Mutations in a nanobody designed against RelE

The target was the addiction module toxin RelE from unclassified Xanthomonadales.

Target sequence: MRRLNLSRSAEKSLRRVPQKPQKQLAEKLLQLSIDPRPADSIKLADSDYFRVRVADYRIVYAFSTTTVEVLLVDHRDQVYRRLPR

Starting nanobody, numbered sequentially along the chain: EVQLVESGGGLVQPGGSLRLSCAASGVTGPIYVPGWFRQAPGKGREFVATHWDFDDRGRTNYADSVKGRFTISRDNAGNSVYLQMNSLRAEDTAVYYCLFGERVSDGTLTLDIYWGQGTQVTVSS

A model of the two together, with the target as the first chain:
């Protein structure tokens, strides 16, 4: 078992995504809950956060052996303005 | 305690069919994210199918490698999940795991994601 938690911001963003990319994002979130370090994940510099790409969207997350904490789900043009400093 | 039991695996010839079943017990609410993934020897885990109901519209999604051949379904109570596998190929050989999500929070979207012990599917002449 692994707990998947979306931040309020990530959940709000996911609800507003168009139907087709929303399905792709949902699939990726489930993949992360099973294996939080897929081959396409990138560790963000100077942080404990990771990023994956889904179409024009990005998922920023952290994980442990028991959890995946989704910080952000956003369009590629906006995600970097919302990362914590 | 949530428990998942997969069944229906076995040995089948190329072009054949199998139907996998997954029974969930100890669930206190509806299944939100029933699904399947698989793992072939020496490979990572691969998504196969899910029945995602994020906005209550009941949407299915399949990996490109299985589209048109595999169908995910669930019973009316939502505690059993099925995978109908048709036109099986050698590359479908893997251990198949069912995946089950249970919502655990009234606030943010928080799901407990469970998976079973797996059932072996072998496609060979």
């Amino acid at each position: 078992m692994r707990r998947l938690n979306l931040s309020r911001s990530a959940e709000k963003s996911l609800r507003r995504v168009p139907q087709k990319p929303q399905k792709q994002l949902a699939e990726k979130l489930l993949q992360l809950s099973i294996d939080p370090r897929p081959a396409d994940s990138i560790k963000l510099a100077d942080s404990d956060y990771f990023r994956v790409r889904v179409a024009d969207y990005r998922i920023v997350y952290a994980f442990s052996t028991t959890t995946v904490e989704v910080l952000l789900v956003d369009h590629r043009d906006q995600v970097y303005r919302r990362l914590p400093r | 305690e949530v428990q998942l039991v997969e069944s229906g695996g076995g040995l089948v010839q190329p072009g054949g069919s199998l139907r996998l079943s997954c029974a969930a017990s100890g669930v206190t609410g509806p299944i939100y994210v029933p699904g399947w993934f698989r793992q072939a020897p020496g490979k990572g885990r691969e998504f196969v199918a899910t029945h995602w109901d994020f906005d209550d519209r009941g949407r299915t999604n399949y990996a490109d490698s299985v589209k048109g051949r595999f169908t995910i379904s669930r019973d009316n109570a939502g505690n059993s999940v099925y995978l109908q596998m048709n036109s099986l190929r050698a590359e479908d050989t893997a251990v198949y795991y069912c995946l089950f999500g249970e919502r655990v929070s009234d606030g943010t979207l928080t799901l407990d994601i469970y998976w079973g012990q797996g059932t072996q599917v072998t496609v060979s002449s």

All structures and binding changes were computed from predicted interfaces, not measured.

1. Applied to the starting design, Y114G was predicted to disfavor binding strongly. Y114, in CDR3, had rested against the target's M1, and the mutant could not be placed reliably. Glycine removes the ring and loosens the backbone, either of which may have unsettled the loop.

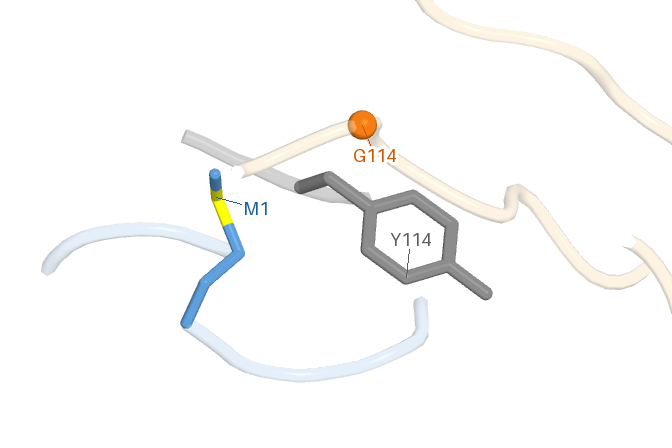
Y114G near target M1, with the old side chain gray, the new one orange and target residues blue. These views use one predicted model apiece and draw its polar contacts as dashes; the text goes by what most predictions agree on, which may be fewer bonds.

2. The candidate bearing T110A was predicted to bind far worse than the current lead, still the starting design. T110, in CDR3, had touched target R3 and hydrogen-bonded to N5, both on a strand. No dependable pose emerged, perhaps because alanine covers less surface and favors strand geometry less than threonine.

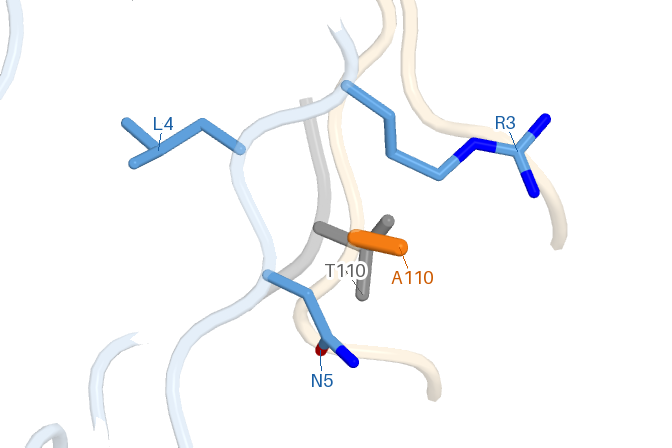
T110A with target R3, L4 and N5.

3. With G107R and T110W in CDR3, predicted binding was much weaker. G107 had only grazed target E11, while T110 lay against R3 and N5. Either bulky replacement could have crowded the site, but the pose was too uncertain to tell.

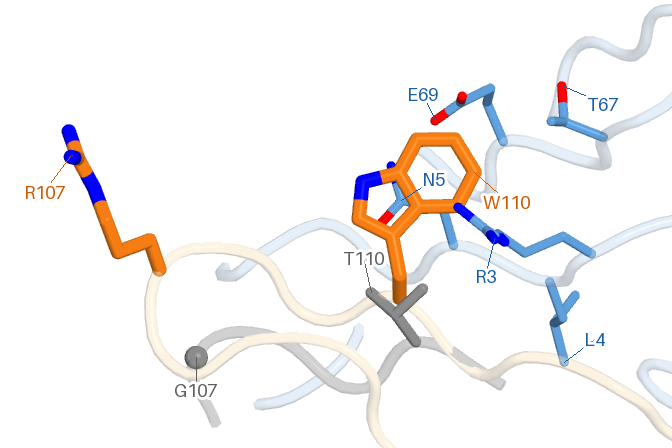
T110W and G107R with target R3, L4, N5, T67 and E69.

4. R103N was a heavy loss for predicted binding. R103, in CDR3, had sat near the target's like-charged R15, so a neutral residue might have relieved repulsion. Instead the complex became poorly defined, which the contacts did not explain.

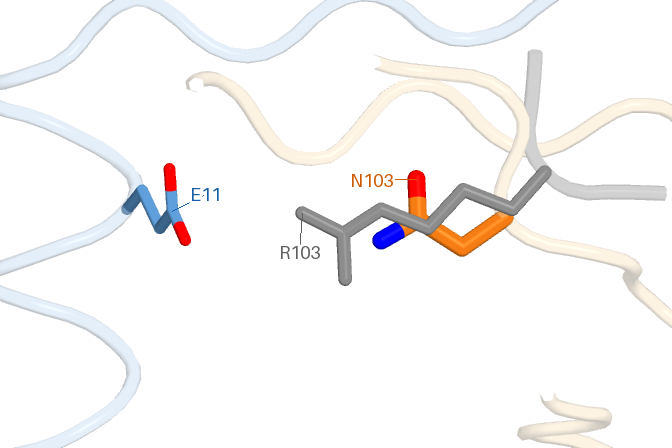
R103N with target E11.

5. The result for L109K with I113P was far poorer predicted binding. These CDR3 residues had paired backbone to backbone with the target strand, L109 at L6 and I113 at R2, and their side chains met target L6, E11 and S33. No reliable pose remained. Proline lacks an amide hydrogen for pairing and lysine puts charge beside a leucine, so either could have been responsible.

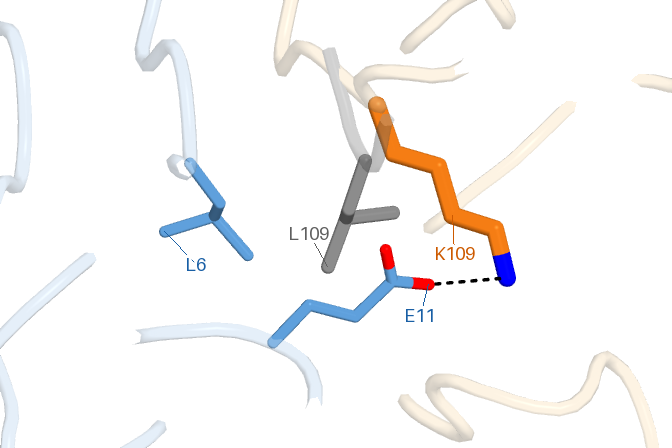
L109K with target L6 and E11.

6. Applied together, T110I and I113Q were predicted to disfavor binding sharply, and the binder's placement was uncertain. Isoleucine removed the hydroxyl that had bonded to target N5, and glutamine replaced a branched, nonpolar side chain beside target S33. Their effects could not be separated.

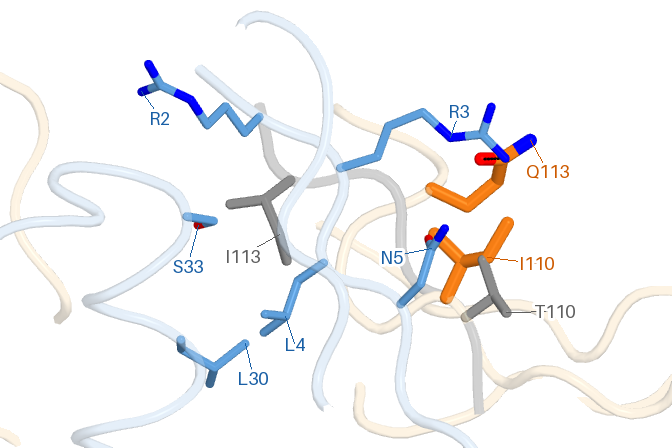
T110I and I113Q with target R2, R3, L4, N5, L30 and S33.

7. The candidate carrying R59T and D112E was expected to bind far worse than the current lead. R59, in CDR2, had reached target Q19 and K23, while D112, in CDR3, touched M1 and formed a salt bridge with R3. The model found no trustworthy pose. Threonine may have been too short, or glutamate too long despite keeping the charge.

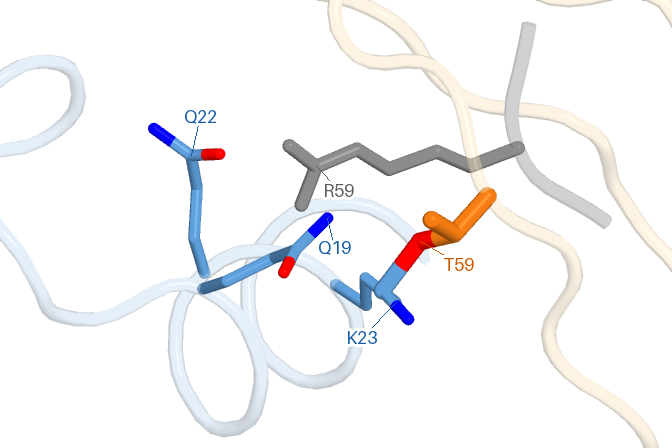
R59T with target Q19, Q22 and K23.

8. Bearing W52F and L109V, the binder was modelled as binding much less strongly, with no settled pose. W52, in CDR2, had covered A26 and L30 on a target helix, and L109 had covered target L6 and E11. Both replacements were smaller and may have left these surfaces underfilled.

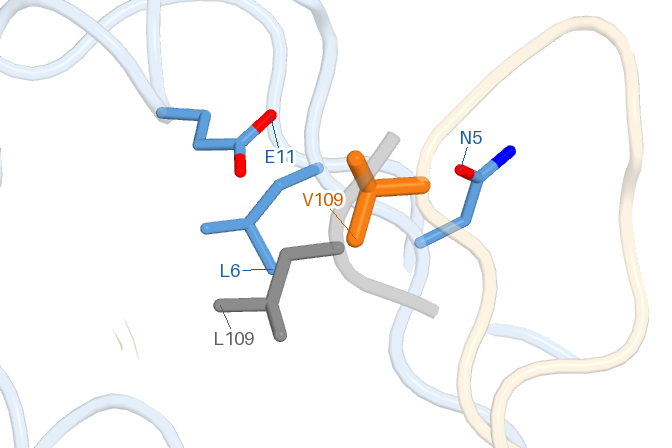
L109V with target N5, L6 and E11.

9. L99P with I113K was another large predicted loss. L99, at the base of CDR3, had contacted target I34, and I113 had met R2 and S33. The pose was unresolved. Proline could have distorted the loop's base, and lysine may have suited a nonpolar position poorly.

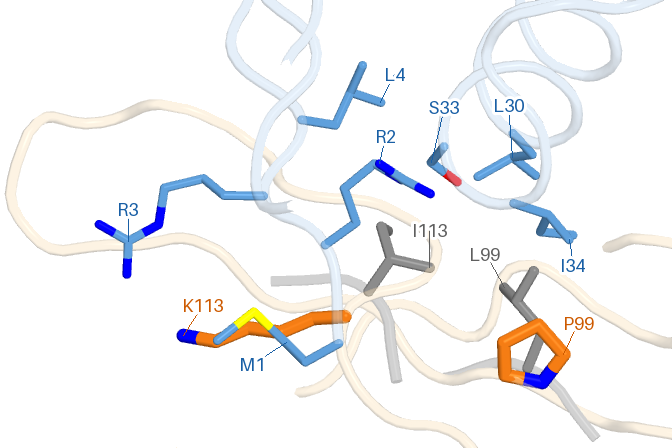
I113K and L99P, laid onto the earlier design's pose, with target M1, R2, R3, L4, L30, S33 and I34.

10. For T108L with Y114F, the outcome was much poorer predicted binding. T108, in CDR3, had hydrogen-bonded to target N5 and touched R8, and Y114 had contacted M1. No credible complex emerged. Both mutations removed a hydroxyl, but leucine also added nonpolar bulk among polar neighbors, making it the likelier cause.

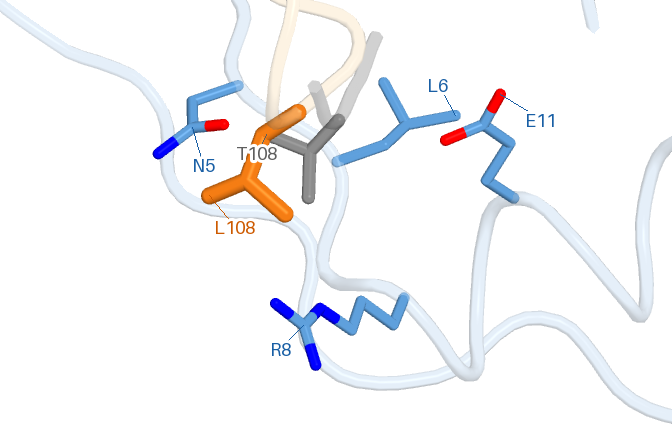
T108L with target N5, L6, R8 and E11.

11. Applied to the current lead, T108S with T110V was predicted to favor binding. S108 only brushed target N5, L6, R8 and E11, while V110 lay against R3 and N5. The threonines' hydrogen bonds to N5 were gone and so appeared dispensable. The backbones of binder R45 and F47 gained hydrogen bonds to target Q31, and L99 lost contact with I34. Valine keeps threonine's size and strand-favoring branch, which may have helped, but neither mutation was tested alone. This candidate became the lead.

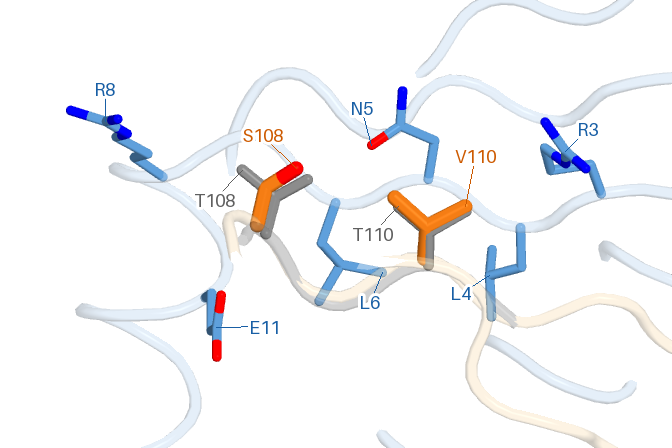
T110V and T108S with target R3, L4, N5, L6, R8 and E11.

12. The candidate bearing P34E was predicted to bind better than the current lead and replaced it. Neither proline nor glutamate at this CDR1 position touched the target consistently, so the effect was probably indirect. Binder F37 gained contact with target L30 and Q31, and binder D55 formed a salt bridge with R15. Binder R45 and F47 lost hydrogen bonds to target I34 and Q31, respectively, and R59 moved off K23.

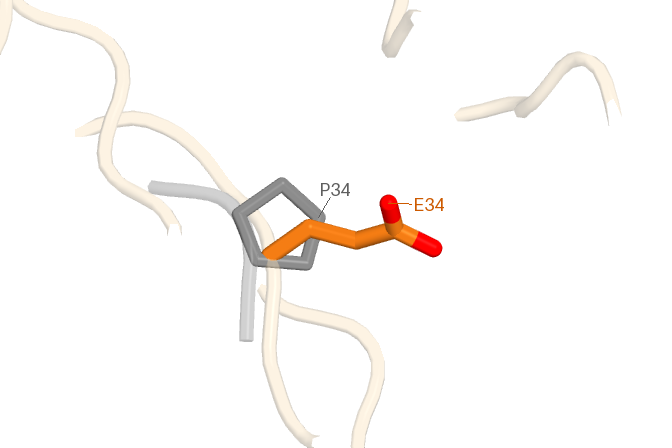
P34E, with no target residue close enough to be drawn.

13. With L109W and I113V, computed binding was far weaker. Strand pairing with target L6 and R2 survived, but W109 lost the backbone hydrogen bond to E11, and V113 touched target L30 in place of L4. Binder F47 took over from F37 at L30 and Q31, and the D55 salt bridge disappeared. A poorer side-chain fit at either position may have shifted the binder.

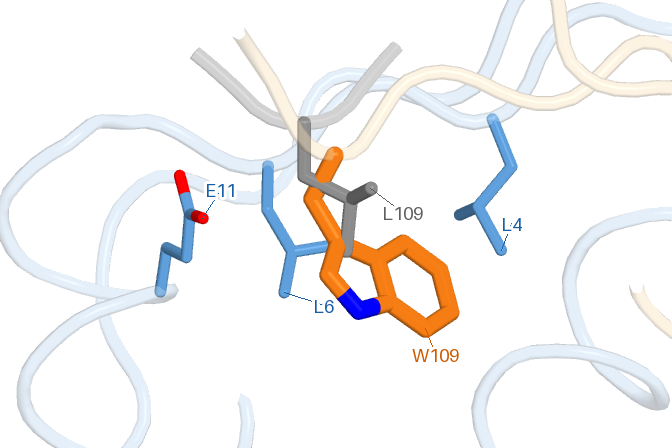
L109W with target L4, L6 and E11.

14. Y114F was about neutral for predicted binding and was not carried forward. Phenylalanine touched target M1 more lightly than tyrosine. Given the loss with glycine, the ring seemed to matter more than the hydroxyl. This also pointed to T108L in candidate 10, although the lead had since changed.

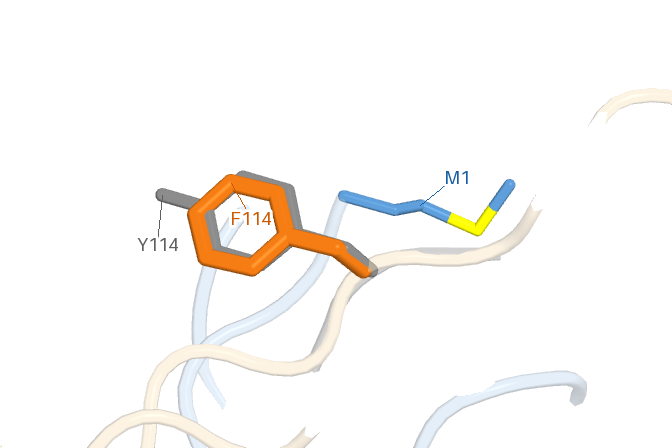
Y114F with target M1.

15. The result for L109F with D112G was far poorer predicted binding. The pose shifted: F109 lay against target N5, L6, S7 and E69 without leucine's backbone hydrogen bonds, and G112 lost the salt bridge to R3. Binder I113 no longer paired with R2, and V33 left L30. New contacts, including a hydrogen bond from binder Y32 to target E11, apparently did not make up for the disrupted strand pairing.

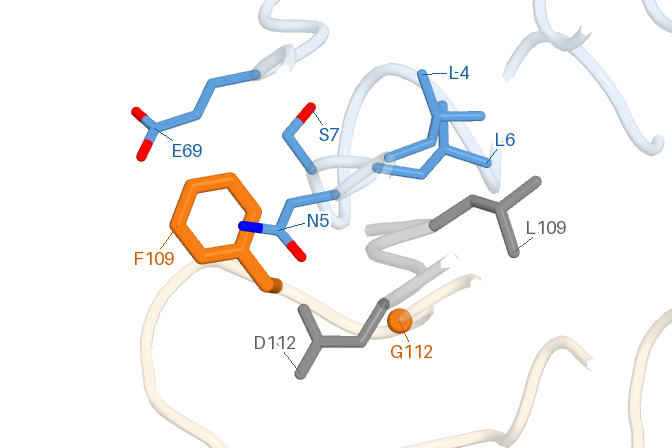
L109F and D112G, with the old binder laid onto the new pose, near target L4, N5, L6, S7 and E69.

16. Applied alone, L109V was predicted to disfavor binding, though less severely than the earlier losses. Valine kept the pairing with target L6 and the contacts with L6 and E11, but lost the backbone hydrogen bond to E11. Binder K67 approached the like-charged target K23, while R103 moved away from R15. As with the larger replacements, leucine's shape seemed the better fit.

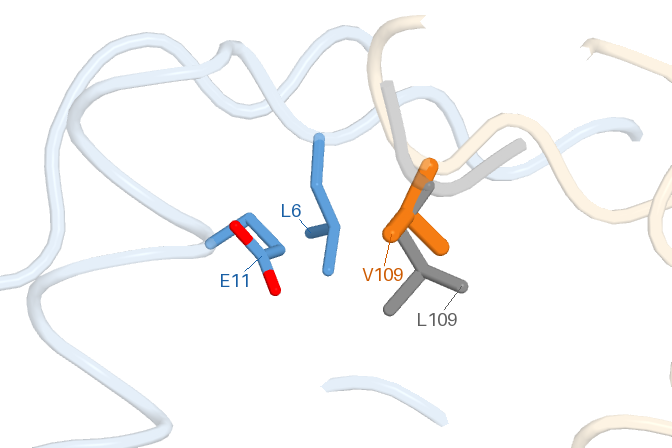
L109V with target L6 and E11.

17. The candidate carrying V33A and F54L was expected to bind better than the current lead and succeeded it. A33, in CDR1, still touched target L30, and L54, in CDR2, kept the contacts with L14 and Q22. Binder F47 gained contact with L30, Q31 and I34 as F37 withdrew from L30 and Q31. Smaller side chains may have eased the fit against the helices, but a similar exchange occurred in candidate 13, so it did not explain the gain by itself.

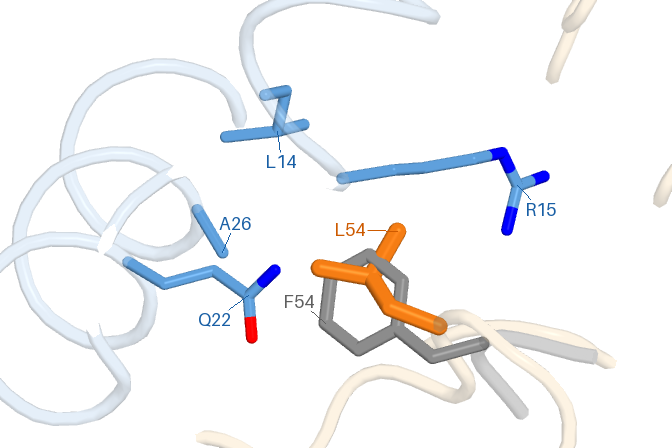
F54L with target L14, R15, Q22 and A26.

18. Bearing V104D and L111M in CDR3, the binder was predicted to bind much less strongly and was rejected. V104 had only skimmed target R3, and L111 had paired with the backbone of L4. Aspartate could in principle attract R3 and methionine can keep backbone pairing, so the contacts did not explain why the pose became unreliable.

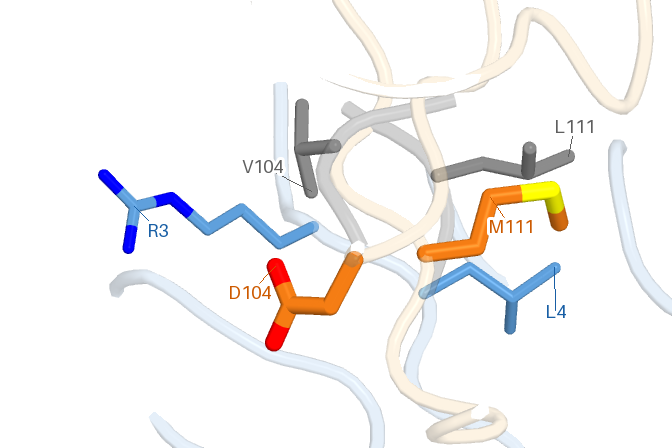
L111M and V104D with target R3 and L4.

Candidate 17 was the best design overall, carrying V33A, P34E, F54L, T108S and T110V. Its interface was modelled with confidence, and its predicted binding was far better than that of the starting design.

Final sequence: EVQLVESGGGLVQPGGSLRLSCAASGVTGPIYAEGWFRQAPGKGREFVATHWDLDDRGRTNYADSVKGRFTISRDNAGNSVYLQMNSLRAEDTAVYYCLFGERVSDGSLVLDIYWGQGTQVTVSS

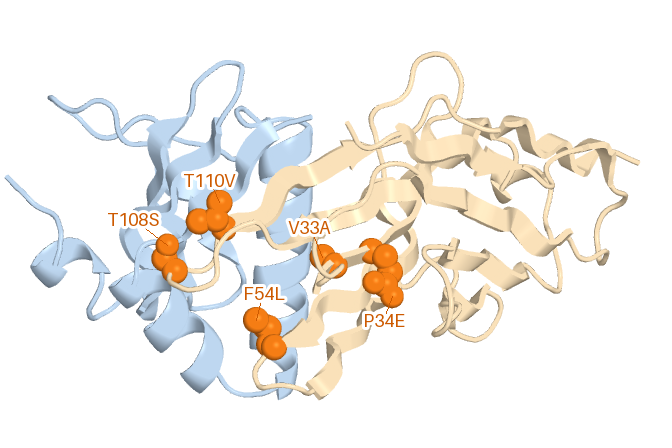
The final complex, with the target pale blue, the binder pale orange and side chains that differ from the start as orange spheres.

The predictions favored a CDR3 that pairs with the target's N-terminal strand, with binder L109, L111 and I113 bonded to the backbones of target L6, L4 and R2. Along this stretch they favored a small polar residue at 108, leucine at 109, a compact branched residue at 110, aspartate at 112 opposite target R3, and an aromatic ring at 114 beside target M1.

On the helices, they favored nonpolar cover for target L30 and I34 from binder A33, F37, F47, W52 and L99, with L54 against target L14. Polar partners completed the interface: binder D55 for target R15, R59 for Q22, and T50 and N61 for E27.

The predictions argued against Y114G, T110A, R103N and L109V, each tested alone. On the weaker evidence of paired mutations, they also disfavored proline, lysine or added bulk along the pairing strand of CDR3.